Edits to a minibinder against SsrA-binding protein

Target, SsrA-binding protein: MTKKKAHKPGSATIALNKRARHEYFIEEEFEAGLALQGWEVKSLRAGKANISDSYVLLRDGEAFLFGANITPMAVASTHVVCDPTRTRKLLLNQRELDSLYGRVNREGYTVVALSLYWKNAWCKVKIGVAKGKKQHDKRSDIKEREWQVDKARIMKNAHR

Starting minibinder: GMSEEERELLLEFLDALYEFYKQNKSFPRRMFRNMLRRAAKGVDNYDSMSEAEKAAFIAKLRRFVRRMKRFLAGPGGSGYDPEDDAALAQ

All structures and binding changes described here were predicted by a model, not measured.

The first mutant, M35Q, ranked better than the starting design and became the template for further edits. Neither methionine nor the more polar glutamine at this helix 2 position held a steady contact with the target. Elsewhere, binder Leu10 gained packing against target Ile154, and binder Phe64 against target Phe66, while both ends of the binder lost contacts. Any benefit was probably indirect.

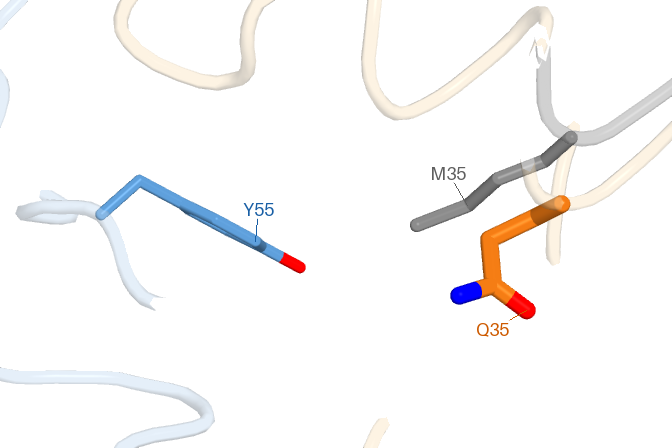
M35Q is shown near target Tyr55, with the old side chain in gray, the new one in orange and the target in blue. In every panel, a dashed line is a polar contact in that particular model; the text counts only contacts that most of the models share.

A mutant combining L11A, R30F, A52E and G77A was disfavored by the calculation and was dropped. In binder helix 1, Ala11 still reached target Met155 but no longer Lys151. In helix 2, Phe30 lay against target Glu23 and Asp137 as arginine had, without the salt bridges or the like charge near target Arg19. Binder positions 52 and 77 had no lasting contacts, and no single edit could be blamed.

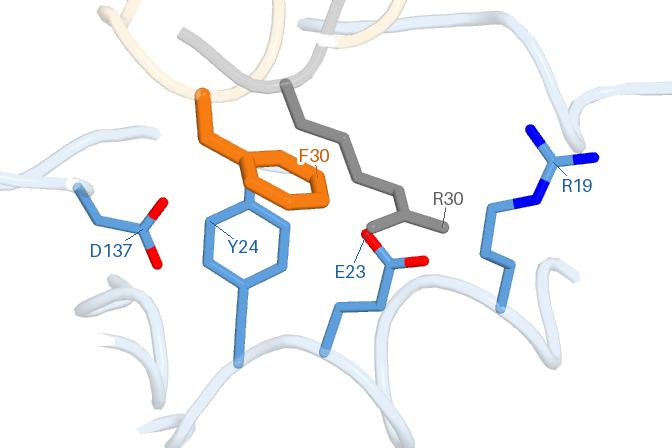
R30F is shown with target Arg19, Glu23, Tyr24 and Asp137.

With L14Q, D15E, Y18Q and A40W, the modelled interaction became far weaker. In the template, Leu14 lay among target Trp147, Lys151, Ile154 and Met155, and Tyr18 hydrogen-bonded to target Ile142 and Glu144. Binder Asp15 paired with target Lys151, and Ala40 sat against target Ile154. The mutant could not be placed reliably, so its contacts were unknown. Polar glutamines and a bulky tryptophan plausibly spoiled the fit along this largely nonpolar helix face.

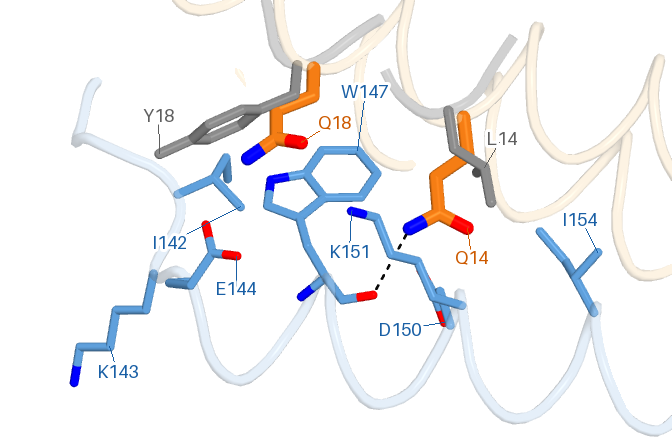
L14Q and Y18Q are shown with target residues including Ile142, Glu144, Trp147, Lys151 and Ile154.

The mutant carrying L10D, Y21M, S78E and D85E ranked far worse, and the model found no convincing way to seat it. Binder Leu10 had covered target Ile154 and Met155, a poor setting for a charged aspartate. Binder Tyr21 had hydrogen-bonded to target Arg139 and Ser140, and methionine lacks its hydroxyl. These helix 1 edits seemed likelier causes than those at 78 and 85, which had made little or no contact.

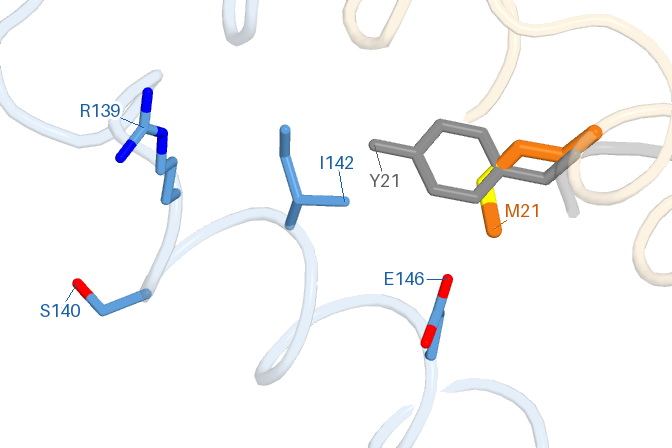
Y21M is shown with target Arg139, Ser140, Ile142 and Glu146.

S26L, in the loop after binder helix 1, was expected to hurt binding. Serine had hydrogen-bonded to the backbone of target Val56 and Leu58. Leucine traded those bonds for packing against target Leu57 and Leu58, and nearby binder residues Phe27, Arg29 and Arg30 lost contacts. This suggested that the target strand suited a small hydrogen-bonding partner better than extra hydrophobic bulk.

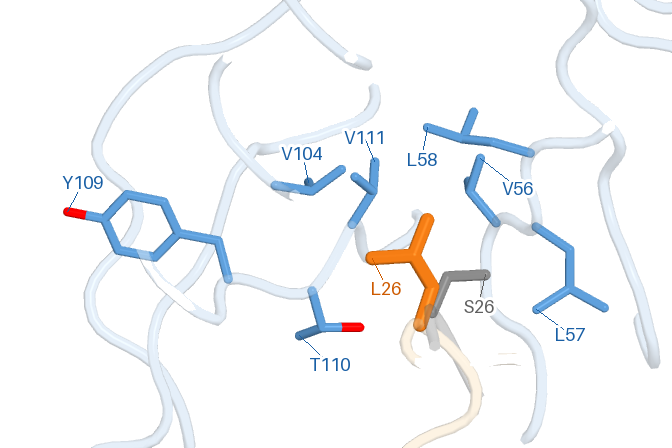
S26L is shown with target residues including Val56, Leu57, Leu58, Val104 and Thr110.

Together, K25R, R33K, Y80S and D84N made the design less likely to bind, by the model. Binder residue 25 kept its backbone hydrogen bond to target Arg139. Lys33, although still positive, lost the arginine's salt bridge to target Asp137 and its hydrogen bond to the His136 backbone. Binder Ser80 did not reach target Lys89 as tyrosine had, and Asn84 gave up only marginal contacts. The losses at 33 were a plausible cause, but that edit was never tested alone.

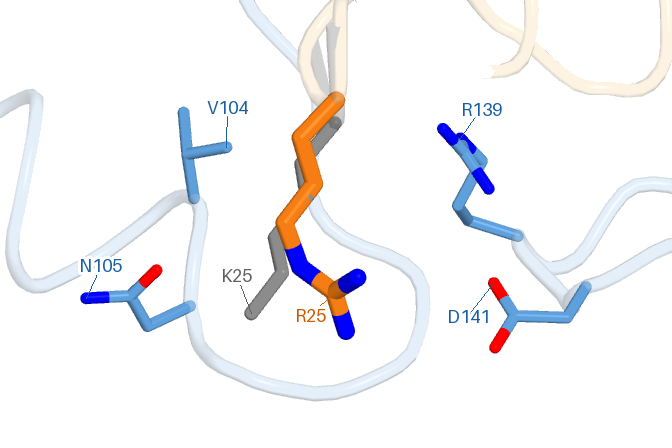
K25R is shown with target Val104, Asn105, Arg139 and Asp141.

The calculation favored the pair M31Q and L72M, and both joined M35Q in the template. In binder helix 2, Gln31 rested against target Tyr55 as methionine had. In helix 3, Met72 only grazed target Arg59, where leucine had made a backbone hydrogen bond. Farther off, binder Arg7 gained a hydrogen bond to target His159, and Leu10 lost touch with target Ile154. These small shifts did not explain the gain.

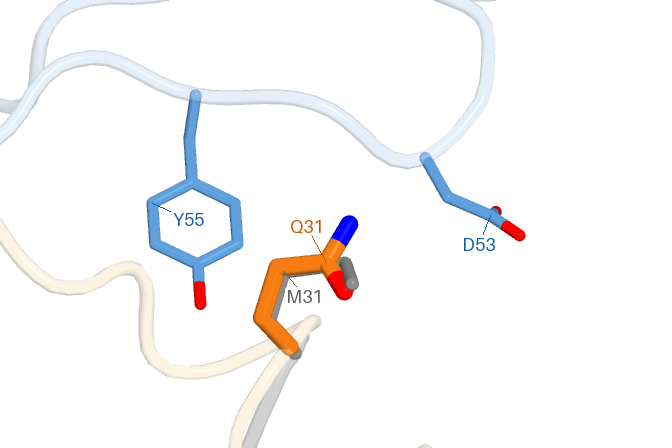
M31Q is shown with target Asp53 and Tyr55.

F20M, Y80N, L88A and A89P left the ranking about the same and were not kept. Binder Met20 covered target Leu57 and Phe66 just as phenylalanine had, suggesting that this patch accepted a flexible hydrophobic side chain in place of a ring. Binder Asn80 lost the tyrosine's contacts with target Phe64 and Lys89. Positions 88 and 89, in helix 4, had no stable contact before or after.

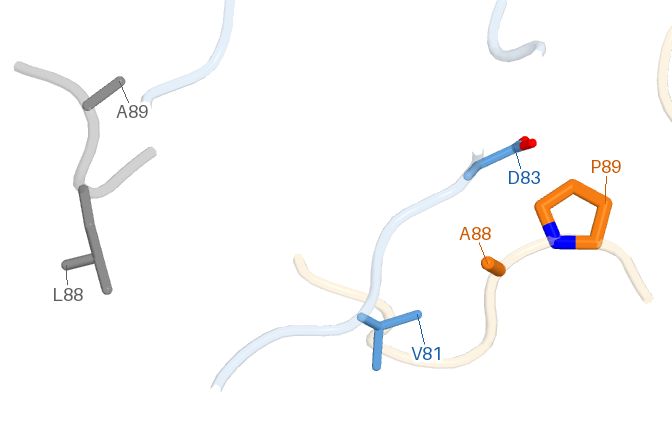
L88A and A89P are shown near target Val81 and Asp83, with the old binder laid onto the new pose.

A mutant with R7L, K25S, F71I and Y80H was strongly disfavored by the calculation. Binder Leu7 stayed against target Ala158 and His159 but lacked the arginine's hydrogen bond, while Ser25 kept the backbone bond to target Arg139. In helix 3, Ile71 still touched target Leu57 and Arg59 but exchanged target Phe64 for Phe66. Binder His80 lost target Phe64 and Lys89, and Phe20 lost target Phe66. Poorer coverage of these target rings may have contributed, though the edits were not separated.

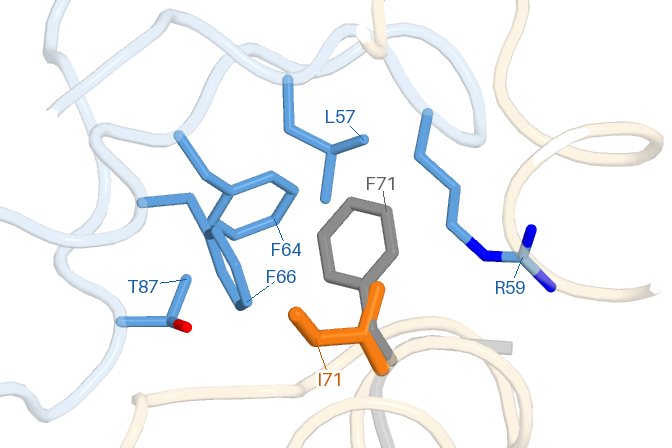
F71I is shown with target Leu57, Arg59, Phe64, Phe66 and Thr87.

With L11A, F27L, P28S and R30I, the modelled interaction grew stronger, and all four edits entered the template. Binder Ala11 again kept only target Met155, and Leu27 preserved the contact with target Tyr55. Ser28, in the same loop, left Tyr55 and hydrogen-bonded to target Tyr24, which a proline side chain cannot do. Ile30 gave up the arginine's salt bridges and its like charge near target Arg19, and nestled against target Glu23, Tyr24 and Asp137. Binder Ser26 also paired its backbone with that of target Val111, while losing its bond to Leu58.

The earlier mutant containing R30F had also carried L11A and lost those salt bridges, so neither change alone decided the outcome. A closer fit around target Tyr24 was a reasonable explanation for the difference.

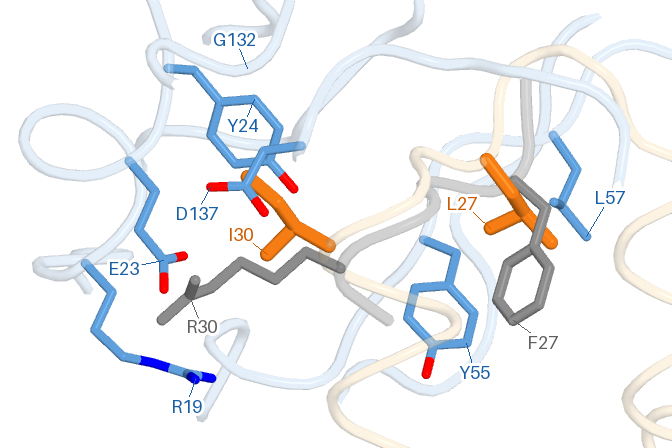
R30I and F27L are shown with target residues including Arg19, Glu23, Tyr24, Tyr55 and Asp137.

L10R with K25R ranked worse than this new template. Binder Arg10 still touched target Met155, but it brought a charge to a nonpolar site. Along the same target helix, Ile154, Asn157 and Ala158 lost contacts with binder Ala40, Asp44 and Met2, respectively, which hinted at loosening there. Binder Lys25 had sat near the like charge of target Arg139, and Arg25 merely brushed that residue and others nearby.

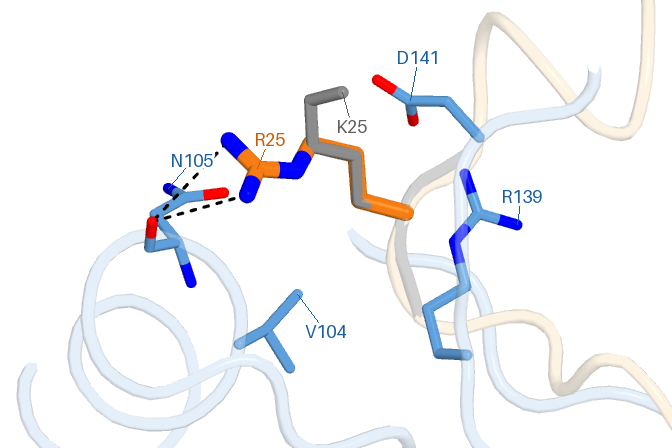
K25R is shown beside target Val104, Asn105, Arg139 and Asp141.

K25E, L27R, G74Q and P75Y gave a mutant far less likely to bind, by the model. Reversing the charge at binder position 25 only replaced one like-charged neighbor, target Arg139, with another, Asp141. Binder residue 27 moved from target Tyr55 to Val104. In the later loop, Gln74 made no steady contact, while Tyr75 engaged target Arg59 and Phe64. The whole binder shifted, with Tyr18 losing target Ile142 and Tyr21 losing its backbone bond to target Arg139. That displacement probably outweighed the new contacts.

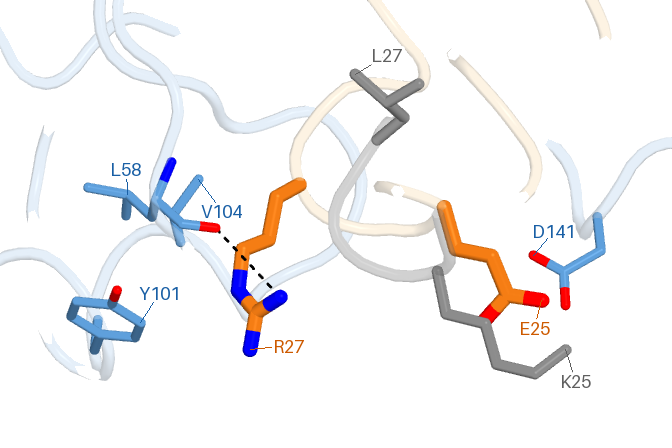
L27R and K25E are shown with target Leu58, Tyr101, Val104 and Asp141, with the old binder superimposed on the new pose.

R67L, in binder helix 3, made little difference to predicted binding and was not adopted. Leucine kept the packing against target Phe66 but lost the arginine's salt bridge to target Asp83 and hydrogen bond to Thr85. Those polar contacts apparently added little, as can happen where water competes for them.

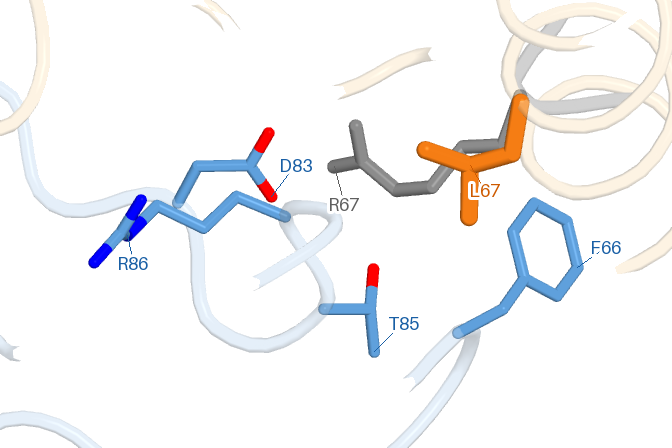
R67L is shown with target Phe66, Asp83, Thr85 and Arg86.

The Q31L and L88T mutant ranked about level with the template, which stayed in place. Binder Leu31 lay against target Tyr55, as methionine and glutamine had, although binder Gln35 lost a hydrogen bond it had by then formed to that tyrosine. Binder residue 88 left target Ala35 and Leu36 and only skimmed Val80, and binder Tyr80 came away from target Phe64 and Lys89. Position 31 appeared to tolerate both polar and nonpolar side chains.

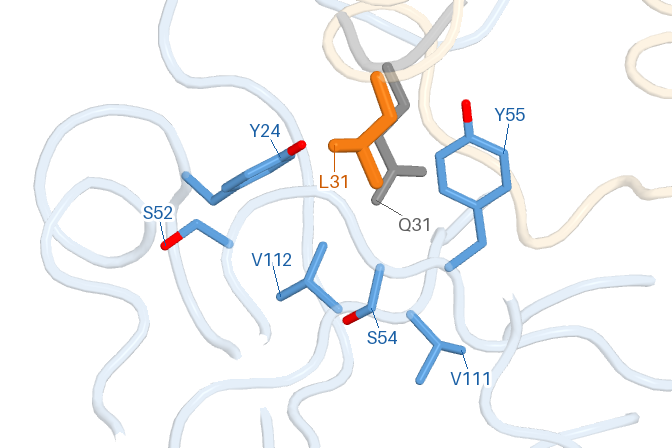
Q31L is shown with target residues including Tyr24, Ser54 and Tyr55.

The calculation was essentially indifferent to E83F, and the edit was left out. Neither glutamate nor phenylalanine at this helix 4 position held on to the target, so the new ring presumably had nothing to bury itself against. Binder Arg33 lost its hydrogen bond to the target His136 backbone without evident cost.

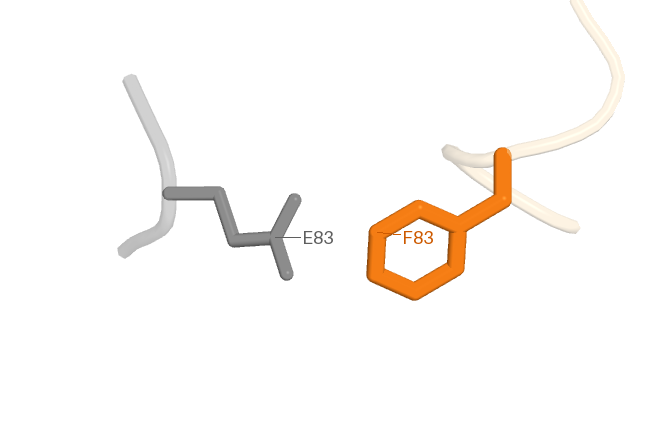
E83F is shown with the old binder laid onto the new pose and no target residue near enough to draw.

Y21L weakened the modelled interaction. From binder helix 1, tyrosine had hydrogen-bonded to target Arg139 and the Ser140 backbone while lying against Arg139 and Ile142. Leucine retained only the Ile142 contact. Binder Tyr18 also lost its bond to the target Ile142 backbone, and Ser26 lost its hold on target Val111, although some contacts formed elsewhere. This single edit suggested that hydrophobic bulk could not replace the tyrosine's ring and hydroxyl.

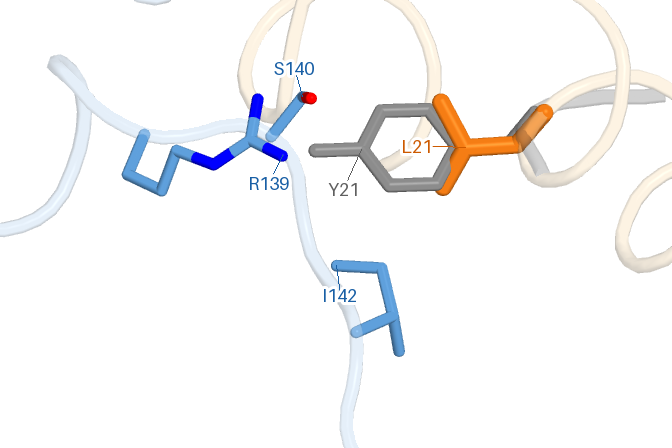
Y21L is shown with target Arg139, Ser140 and Ile142.

The best design was the template carrying L11A, F27L, P28S, R30I, M31Q, M35Q and L72M. It ranked far better than the start, and its interface was predicted with confidence.

Final minibinder: GMSEEERELLAEFLDALYEFYKQNKSLSRIQFRNQLRRAAKGVDNYDSMSEAEKAAFIAKLRRFVRRMKRFMAGPGGSGYDPEDDAALAQ

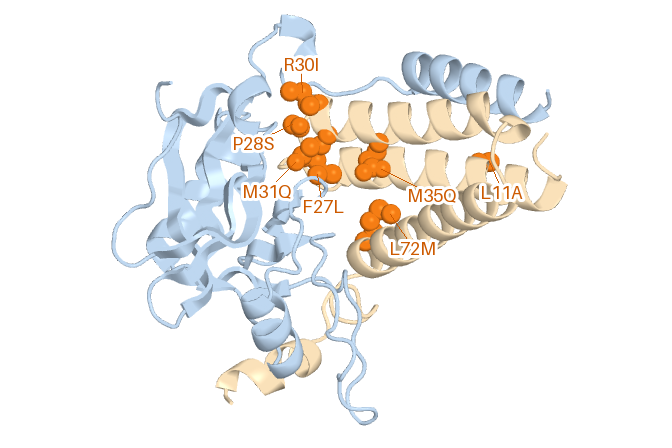
The whole final complex is shown with the target in pale blue, the binder in pale orange and the side chains changed from the start as orange spheres.

Overall, the predictions favored a binder that covered the target helix from Trp147 to Met155 with nonpolar side chains, notably Leu10, Leu14, Phe32, Leu36 and a small Ala40, with Asp15 opposite target Lys151. They favored tyrosines at binder positions 18 and 21, able to both pack and hydrogen-bond along target Arg139 to Glu144. In the following binder loop and the start of helix 2, the preferred pattern was small hydroxyl side chains at 26 and 28, aliphatic ones at 27 and 30 against target Tyr55 and Tyr24, and Arg33 opposite target Asp137. A hydrophobic residue at binder position 20 and phenylalanine at 71 covered the target's Leu57, Phe64 and Phe66 patch. Of these preferences, only Tyr21 and Ser26 were supported by single edits, and the rest were inferred from combined edits or modelled contacts.

The calculation disfavored leucine at binder positions 21 and 26, along with mutants that put a charge at 10 or 27 or glutamines at 14 and 18. It preferred glutamine to methionine at 35, for no clear structural reason, and tolerated the changes tried at 31, 67, 83, 88 and 89.